User: How can a nanobody grip a surface that mixes small nonpolar patches, acidic side chains and exposed backbone? My target is an EfeO-type cupredoxin-like domain-containing protein from Intrasporangium.

Target: MRVNRALPYAIGLLALFGAASCGSPDALSPEAIASAPVASRMEISVSGTTITPPPTQVELGVGQALELTVTVDHDDELHAHGFNGAEADLKAGKPTTVRLVGTESGVFEVETHDPALTILTVAVR

Starting nanobody: QVQLVETGGGLVQAGGSLRLSCAASGRSISEKIMAWFRQAPGTEREFVALITWGGRTNYADSVKGRFVISRDNDKNMAYLQMNSLKSEDTAIYYCGAFGPIPVDDDGNPPLIIYWGQGTQVTVSS

Here is the predicted structure of the unmutated complex.
Amino acid sequence: MRVNRALPYAIGLLALFGAASCGSPDALSPEAIASAPVASRMEISVSGTTITPPPTQVELGVGQALELTVTVDHDDELHAHGFNGAEADLKAGKPTTVRLVGTESGVFEVETHDPALTILTVAVR
Amino acid sequence: QVQLVETGGGLVQAGGSLRLSCAASGRSISEKIMAWFRQAPGTEREFVALITWGGRTNYADSVKGRFVISRDNDKNMAYLQMNSLKSEDTAIYYCGAFGPIPVDDDGNPPLIIYWGQGTQVTVSS
């Protein structure tokens, strides 16, 4: 039985540069996802069950990225539905930034896990 | 983290078919973009195909019309059906899953791809 190895950063990105055919493919290639332009940046704080700013909906285009920075008051986990299974460990007091690339249209929630809180809604069009 | 194991490789005559399987564990792939890459000796790993969690697909030009990527989220599996195989398809084939995209200080996040150990496909003439 072979066990997968997850490697941190860089190795996957370097392998993807083998798709060096020039240009912007249609929105859906490993390179296009890795290089999606940042259209929006947000900062969210969670203290207990209080979310600051209060949860809102942001707009994002397919092929665009949202940079989301989250600070929590206890260890938790972030889950961004609809964003390539984006999950991140959140450490109390440490801002954590994730990049959410819109690859499918829809309206998706970003949430914490313990407790489960919806901290943002992202409309991808 | 997701762990990936590829199976189904082997020796096949040119014009033949193989079906590769990618078994995922540790995490569900139901929200992940899954992909296949390959690497022939002396070359860089190259993109073969991807499938989004919404079912959209993209293929390298060299395999379009011959290869079909698919997924079975209930079984936590991804597949690559390879038809009309050619000698140039000989390579180690890797299943990949796109992971979170943390952001560095320059705003150029690397794309994290979790990889399996690979399965050898050899196409004889």

Advisor: It has to cover the nonpolar patches while giving partners to the polar groups it buries. All structures and outcomes here are computed predictions, not laboratory measurements. Numbering runs sequentially along each chain, without an antibody scheme.

User: What does F98Y do in the binder's CDR3?

Advisor: Predicted affinity decreases. The phenylalanine rests against target P30, I33 and N84, with a backbone hydrogen bond to N84, whereas the tyrosine variant cannot be placed reliably. The added hydroxyl may be hard to accommodate in this largely nonpolar spot.

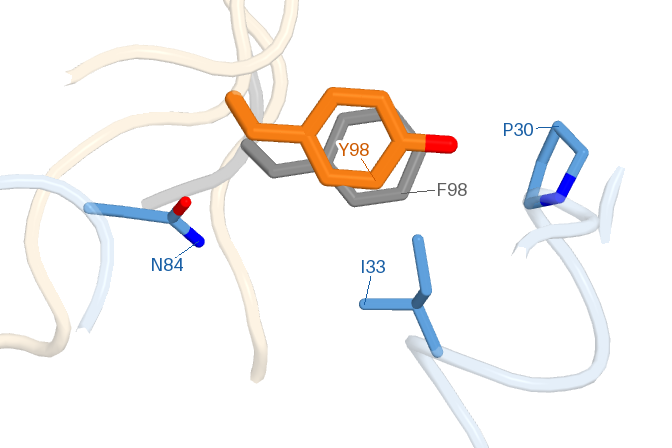
F98Y beside target P30, I33 and N84, with the old side chain gray, the new one orange and target residues blue. The close-ups each come from a single predicted structure, whose polar contacts are dashed; some don't hold up in repeat predictions, and the text doesn't count them.

User: And E31I+P100K, in CDR1 and CDR3?

Advisor: The pair is predicted to destabilize the complex greatly. Binder E31 hydrogen-bonds to target H79, H81 and G85, while binder P100 grazes target E87. No dependable binding geometry remains. Losing the histidine bonds could matter, but this round cannot separate the mutations.

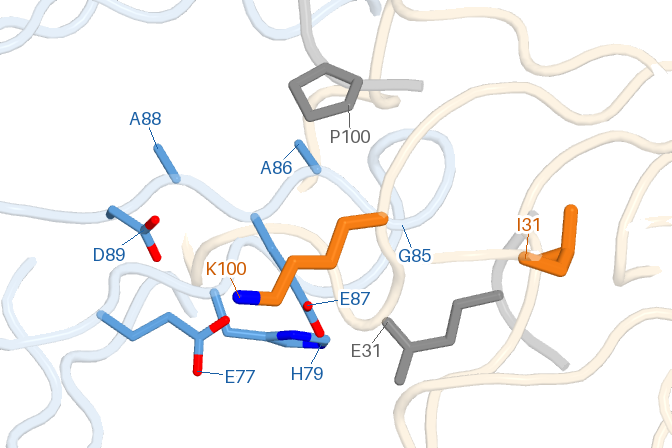
E31I+P100K laid onto the earlier pose, near target H79, G85 and E87.

User: What about L111I in CDR3?

Advisor: Predicted affinity is about the same, so the starting design stays. The binder shifts, and the side chain trades target P30 for target I33 while keeping A34. Either isomer seems to suit this nonpolar patch.

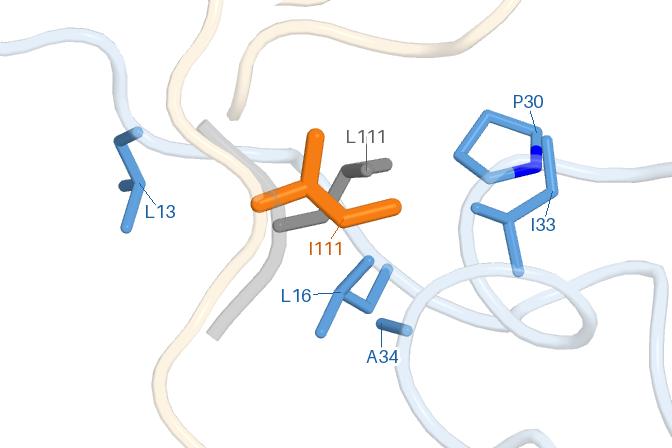
L111I with target P30, I33 and A34.

User: How does F98I fare?

Advisor: It leaves predicted affinity essentially unchanged and is not kept. Isoleucine retains target P30 but gives up I33 and N84. Taken with F98Y, this suggests the position accepts a smaller hydrocarbon more readily than an added hydroxyl.

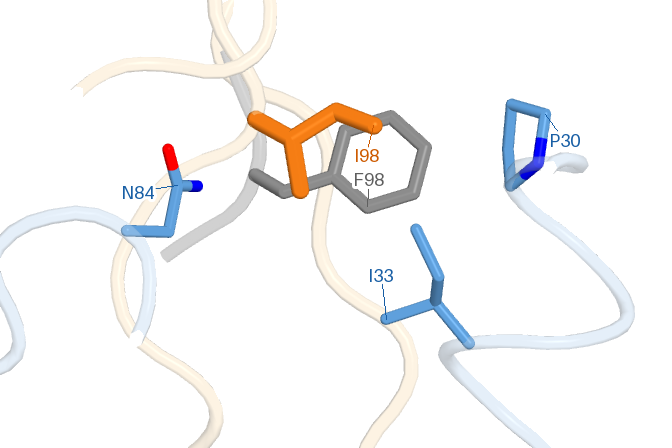
F98I with target P30, I33 and N84.

User: What comes of G55S+P102T, in CDR2 and CDR3?

Advisor: Predicted stability holds level, and neither is retained. Position 55 makes no lasting contact either way, and position 102 moves from brushing target T97 to brushing E87 and R99. In the shifted pose, binder P100 meets target A86, perhaps offsetting lost contacts with target H81 and T97.

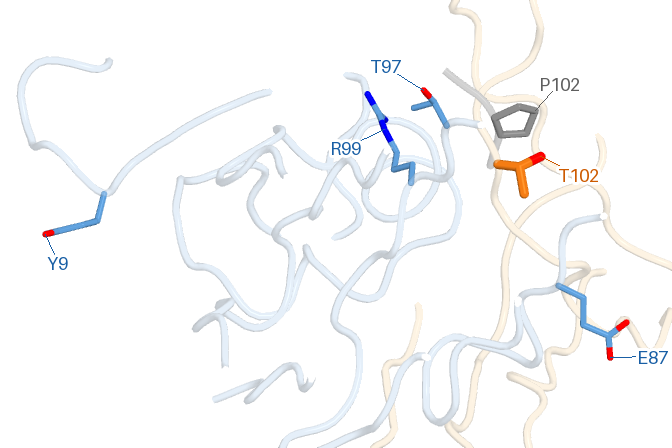
P102T with target E87, T97 and R99.

User: And R27H+K32T, both in CDR1?

Advisor: Predicted affinity decreases sharply. Binder R27 forms a salt bridge with target E87, and binder K32 skims target N84 and G85. The variant has no trustworthy pose. Histidine, shorter and mostly neutral, would probably lose the bridge, but either mutation could be responsible.

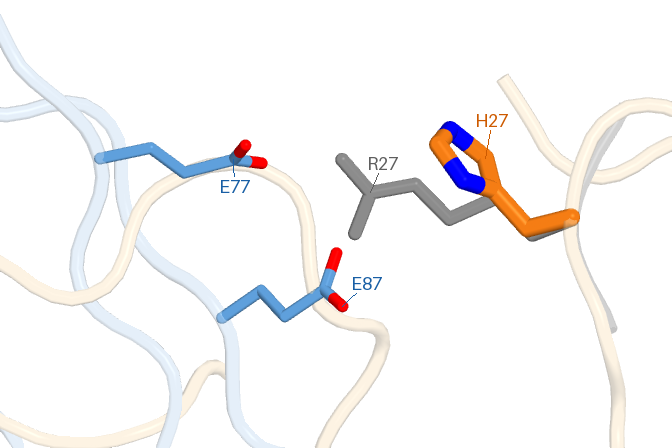
R27H laid onto the earlier pose, with target E77 and E87.

User: What does N58I do in CDR2?

Advisor: It is predicted to destabilize the complex severely. Asparagine hydrogen-bonds to the backbone of target L28, and with isoleucine the binder's placement becomes uncertain. A branched hydrocarbon cannot supply that bond and may leave the backbone without a partner.

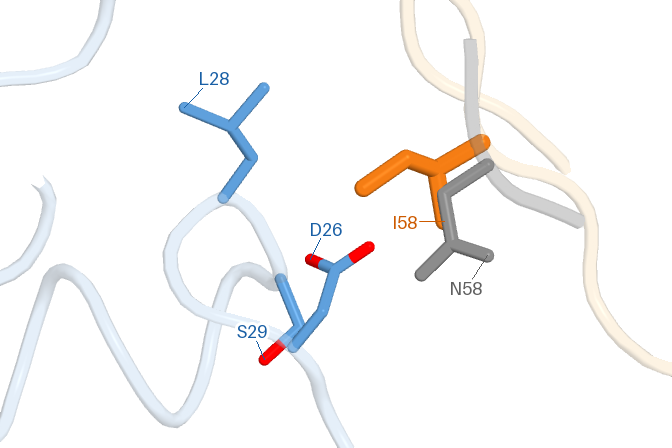
N58I with target D26, L28 and S29.

User: How about R56L+I112P, in CDR2 and CDR3?

Advisor: A large decrease in predicted affinity follows. Binder R56 lies against target L28 and E104 and bonds to the T103 backbone, while binder I112 only just reaches target L7. No convincing arrangement emerges afterward. Leucine lacks arginine's hydrogen-bond donors and proline could distort the backbone, so both are suspects.

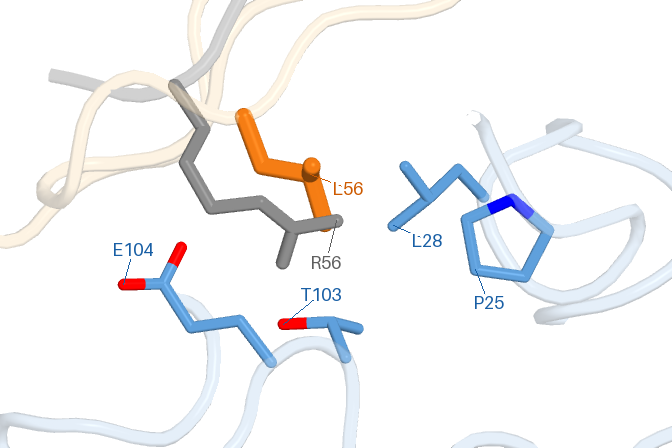
R56L with target L28, T103 and E104.

User: What happens with L50F in CDR2?

Advisor: Predicted affinity decreases steeply. Leucine fits against target L28 and S29, while the phenylalanine variant finds no settled position. The larger, rigid ring may crowd this target loop.

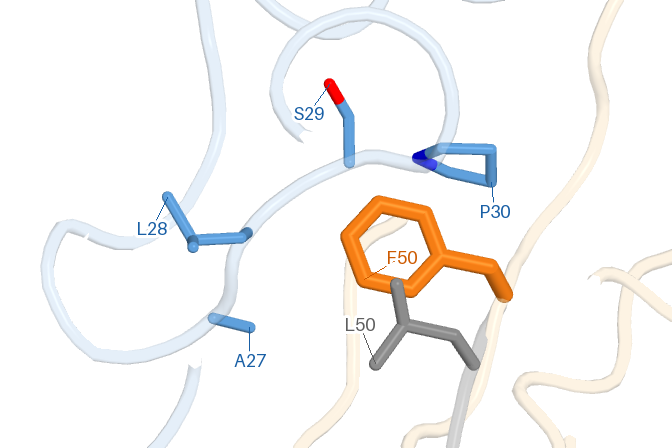
L50F with target L28, S29 and P30.

User: And Y114L, at the end of CDR3?

Advisor: There is little change in predicted affinity, and tyrosine stays. Its contact with target A6 disappears as the pose shifts, and leucine finds no steady replacement. That contact appears to contribute little.

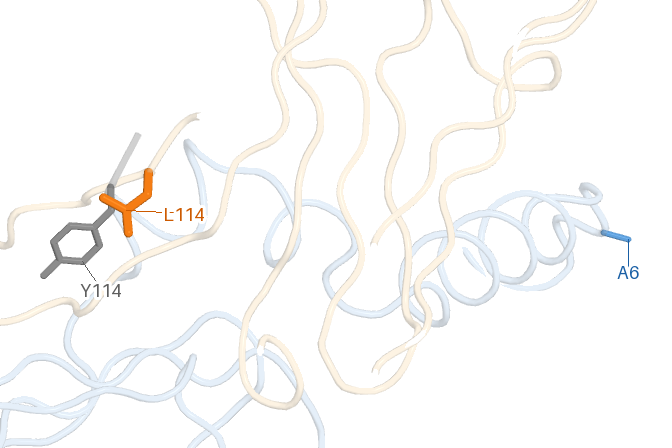
Y114L with target A6.

User: What does K32I+P102Q do, in CDR1 and CDR3?

Advisor: The pair is predicted to stabilize the complex, giving the best design so far. Both positions remain peripheral: 32 still skims target N84 but no longer G85, and 102 brushes target A88 and V98 as well as T97.

Elsewhere, binder R56, T57 and N58 gain hydrogen bonds to the target backbone at D26 and A27, while bonds to target L28, G85 and T103 are lost. These exchanges do not clearly explain the gain, and neither mutation can take sole credit.

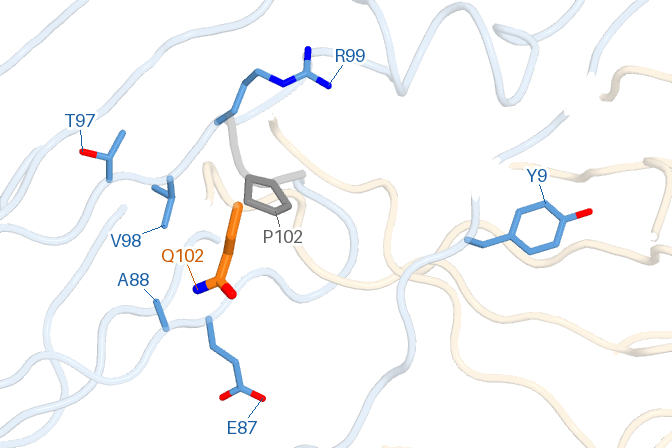
P102Q with target A88, T97 and V98.

User: With that pair carried forward, what about R56H?

Advisor: Predicted affinity decreases greatly. Arginine now bonds to the backbone of target P25 and D26 and leans on A27. The histidine variant lacks a reliable pose, possibly because its short ring cannot span that distance.

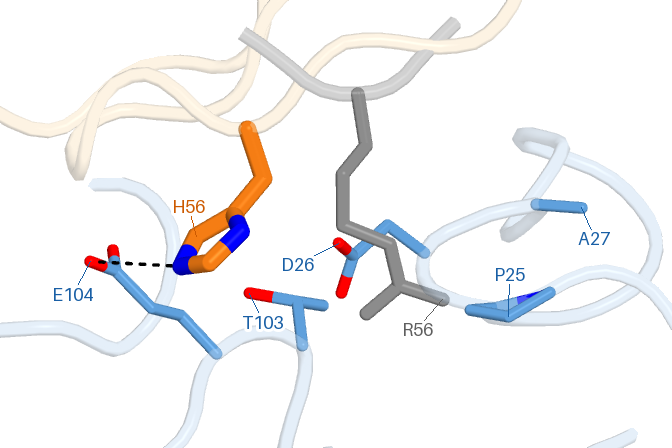
R56H with target P25, D26 and A27.

User: And R56K+L111G?

Advisor: Together they are predicted to destabilize the complex strongly. Besides the arginine's contacts, this puts at risk binder L111, which covers target P30 and A34 and pairs with the Y9 backbone. The resulting geometry is unresolved. Lysine keeps the charge but not arginine's spread of donors, and glycine removes a nonpolar side chain, so either may contribute.

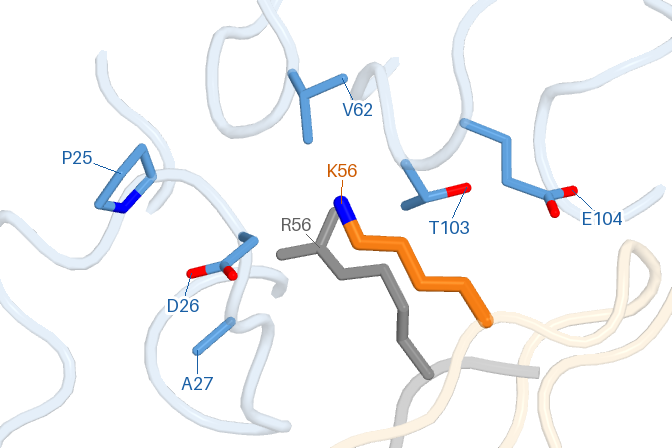
R56K with target P25, D26, A27 and E104.

User: What is the effect of T52D in CDR2?

Advisor: The decrease in predicted affinity is large. Threonine touches and hydrogen-bonds to target E104, and the aspartate variant cannot be positioned with confidence. Repulsion between neighboring carboxylates is a likely cause.

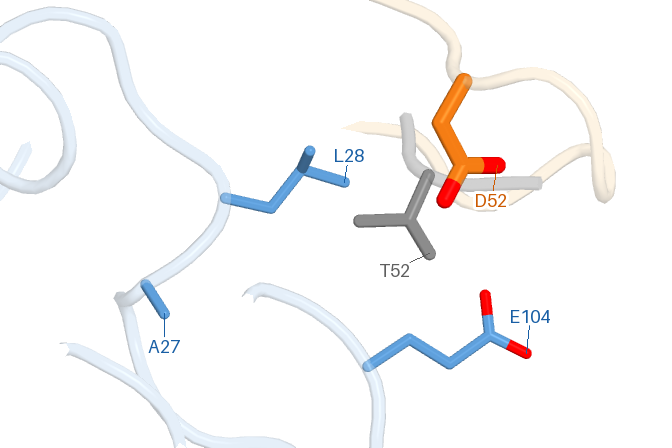
T52D with target A27, L28 and E104.

User: How does P110V in CDR3 fare?

Advisor: Predicted affinity increases, and the mutation joins the best design so far. Proline has no steady contact at this stage, whereas valine rests on target P8. The pose shifts: binder R56 gains a salt bridge with target E104, and binder I101 and P109 reach target I33 and A34, though contacts with target A27 and T97 lapse. Valine may help both by adding nonpolar contact and by freeing the backbone from proline's ring.

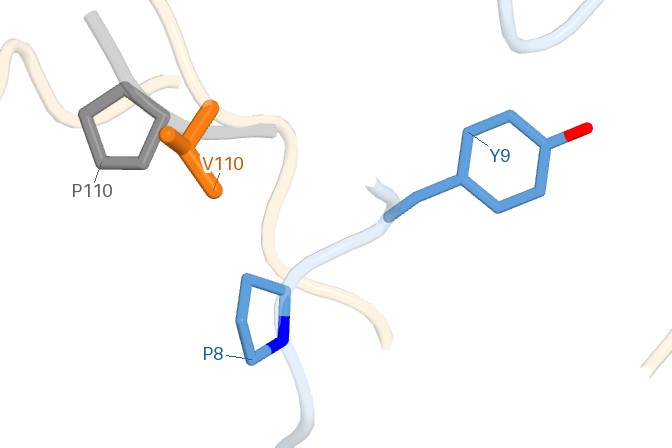
P110V with target P8 and Y9.

User: What about R27Q in CDR1?

Advisor: Predicted affinity hardly moves, so arginine stays. Glutamine merely grazes target G85, giving up a hydrogen bond there and the E87 salt bridge. Binder E31 gains a bond to the target G82 backbone, while binder I33 loses its packing against target N84. The bridge looks dispensable here, which cautions against blaming it alone for the R27H+K32T result.

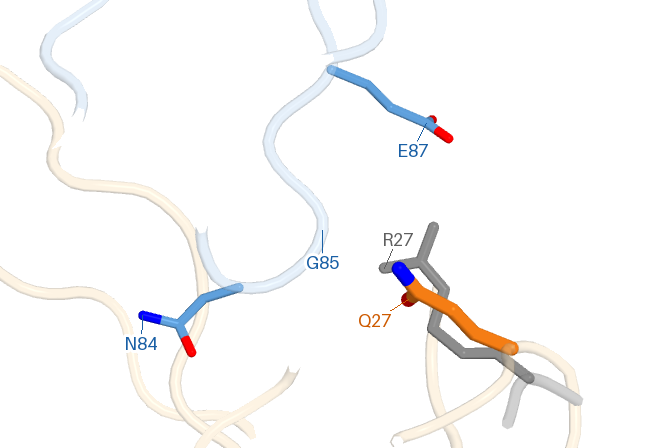
R27Q with target N84, G85 and E87.

User: What does P100I do in CDR3?

Advisor: It is predicted to stabilize the complex and is carried forward. Proline touches target A86, and isoleucine reaches V98 as well. As the pose adjusts, binder E31, I101 and V103 gain backbone hydrogen bonds with target G85, R99 and T97, respectively, while binder P109 leaves target A34. Isoleucine favors extended backbone, so it plausibly helps CDR3 lie along the target strand while covering nonpolar surface.

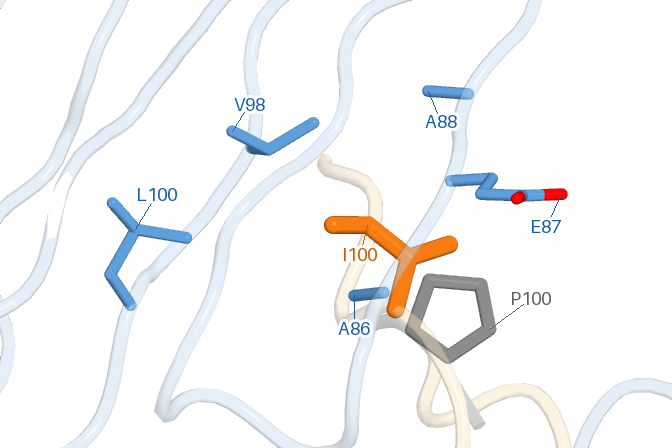
P100I with target A86 and V98.

User: And I33S, in the binder's CDR1?

Advisor: Predicted affinity decreases, so isoleucine is retained. It contacts target N84 and T103, whereas serine touches and hydrogen-bonds to N84 alone. Nearby CDR1 residues also lose contacts with target N84 and G85, although binder I100 gains target E87 and A88. Nonpolar bulk here probably helps seat CDR1.

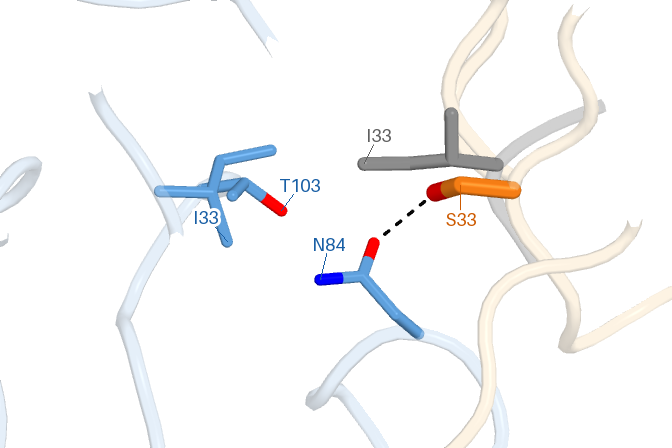
Binder I33S with target I33, N84 and T103.

User: Which design is best overall?

Advisor: The one carrying K32I+P100I+P102Q+P110V. Its predicted affinity is far higher than the starting design's, and its interface is modelled with confidence.

Final nanobody: QVQLVETGGGLVQAGGSLRLSCAASGRSISEIIMAWFRQAPGTEREFVALITWGGRTNYADSVKGRFVISRDNDKNMAYLQMNSLKSEDTAIYYCGAFGIIQVDDDGNPVLIIYWGQGTQVTVSS

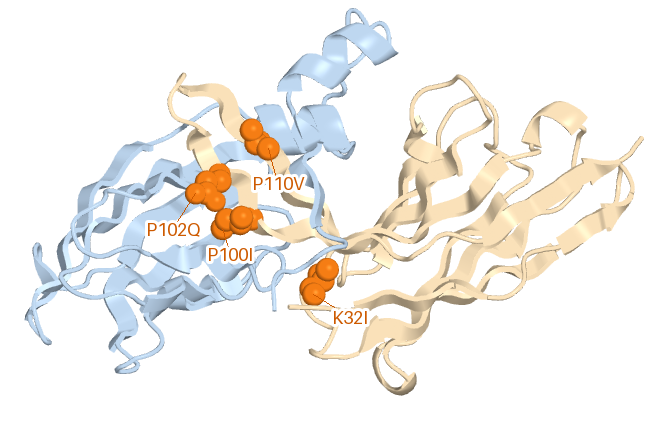
The whole final complex, with the target pale blue, the binder pale orange and the side chains of K32I+P100I+P102Q+P110V as orange spheres.

User: What does this target want from a binder?

Advisor: The predictions favor a CDR3 that pairs its backbone with the target's strands: binder I101 and V103 with target R99 and T97, and binder L111, I113 and framework W115 with target Y9, L7 and R5. Branched nonpolar side chains do better than proline at binder 100 and 110. Binder I32 and Q102 are supported only as a pair.

Around target P30, they favor a hydrophobic cluster of binder F37, F47, L50, F98 and L111, with isoleucine tolerated at 98 or 111. Binder I33 supplies nonpolar bulk against target N84 and T103, and binder E31 bonds to the same N84 loop. CDR2 is best served by hydrogen-bond donors: T52 and R56 facing target E104, and N58 facing the target L28 backbone. Binder 27 tolerates glutamine, and 114 tolerates leucine.

The predictions argue against giving the binder a negative charge at 52, a bulky ring at 50, tyrosine at 98, a small polar residue at 33 or isoleucine at 58. They also favor keeping arginine at 56, although only histidine is examined there on its own.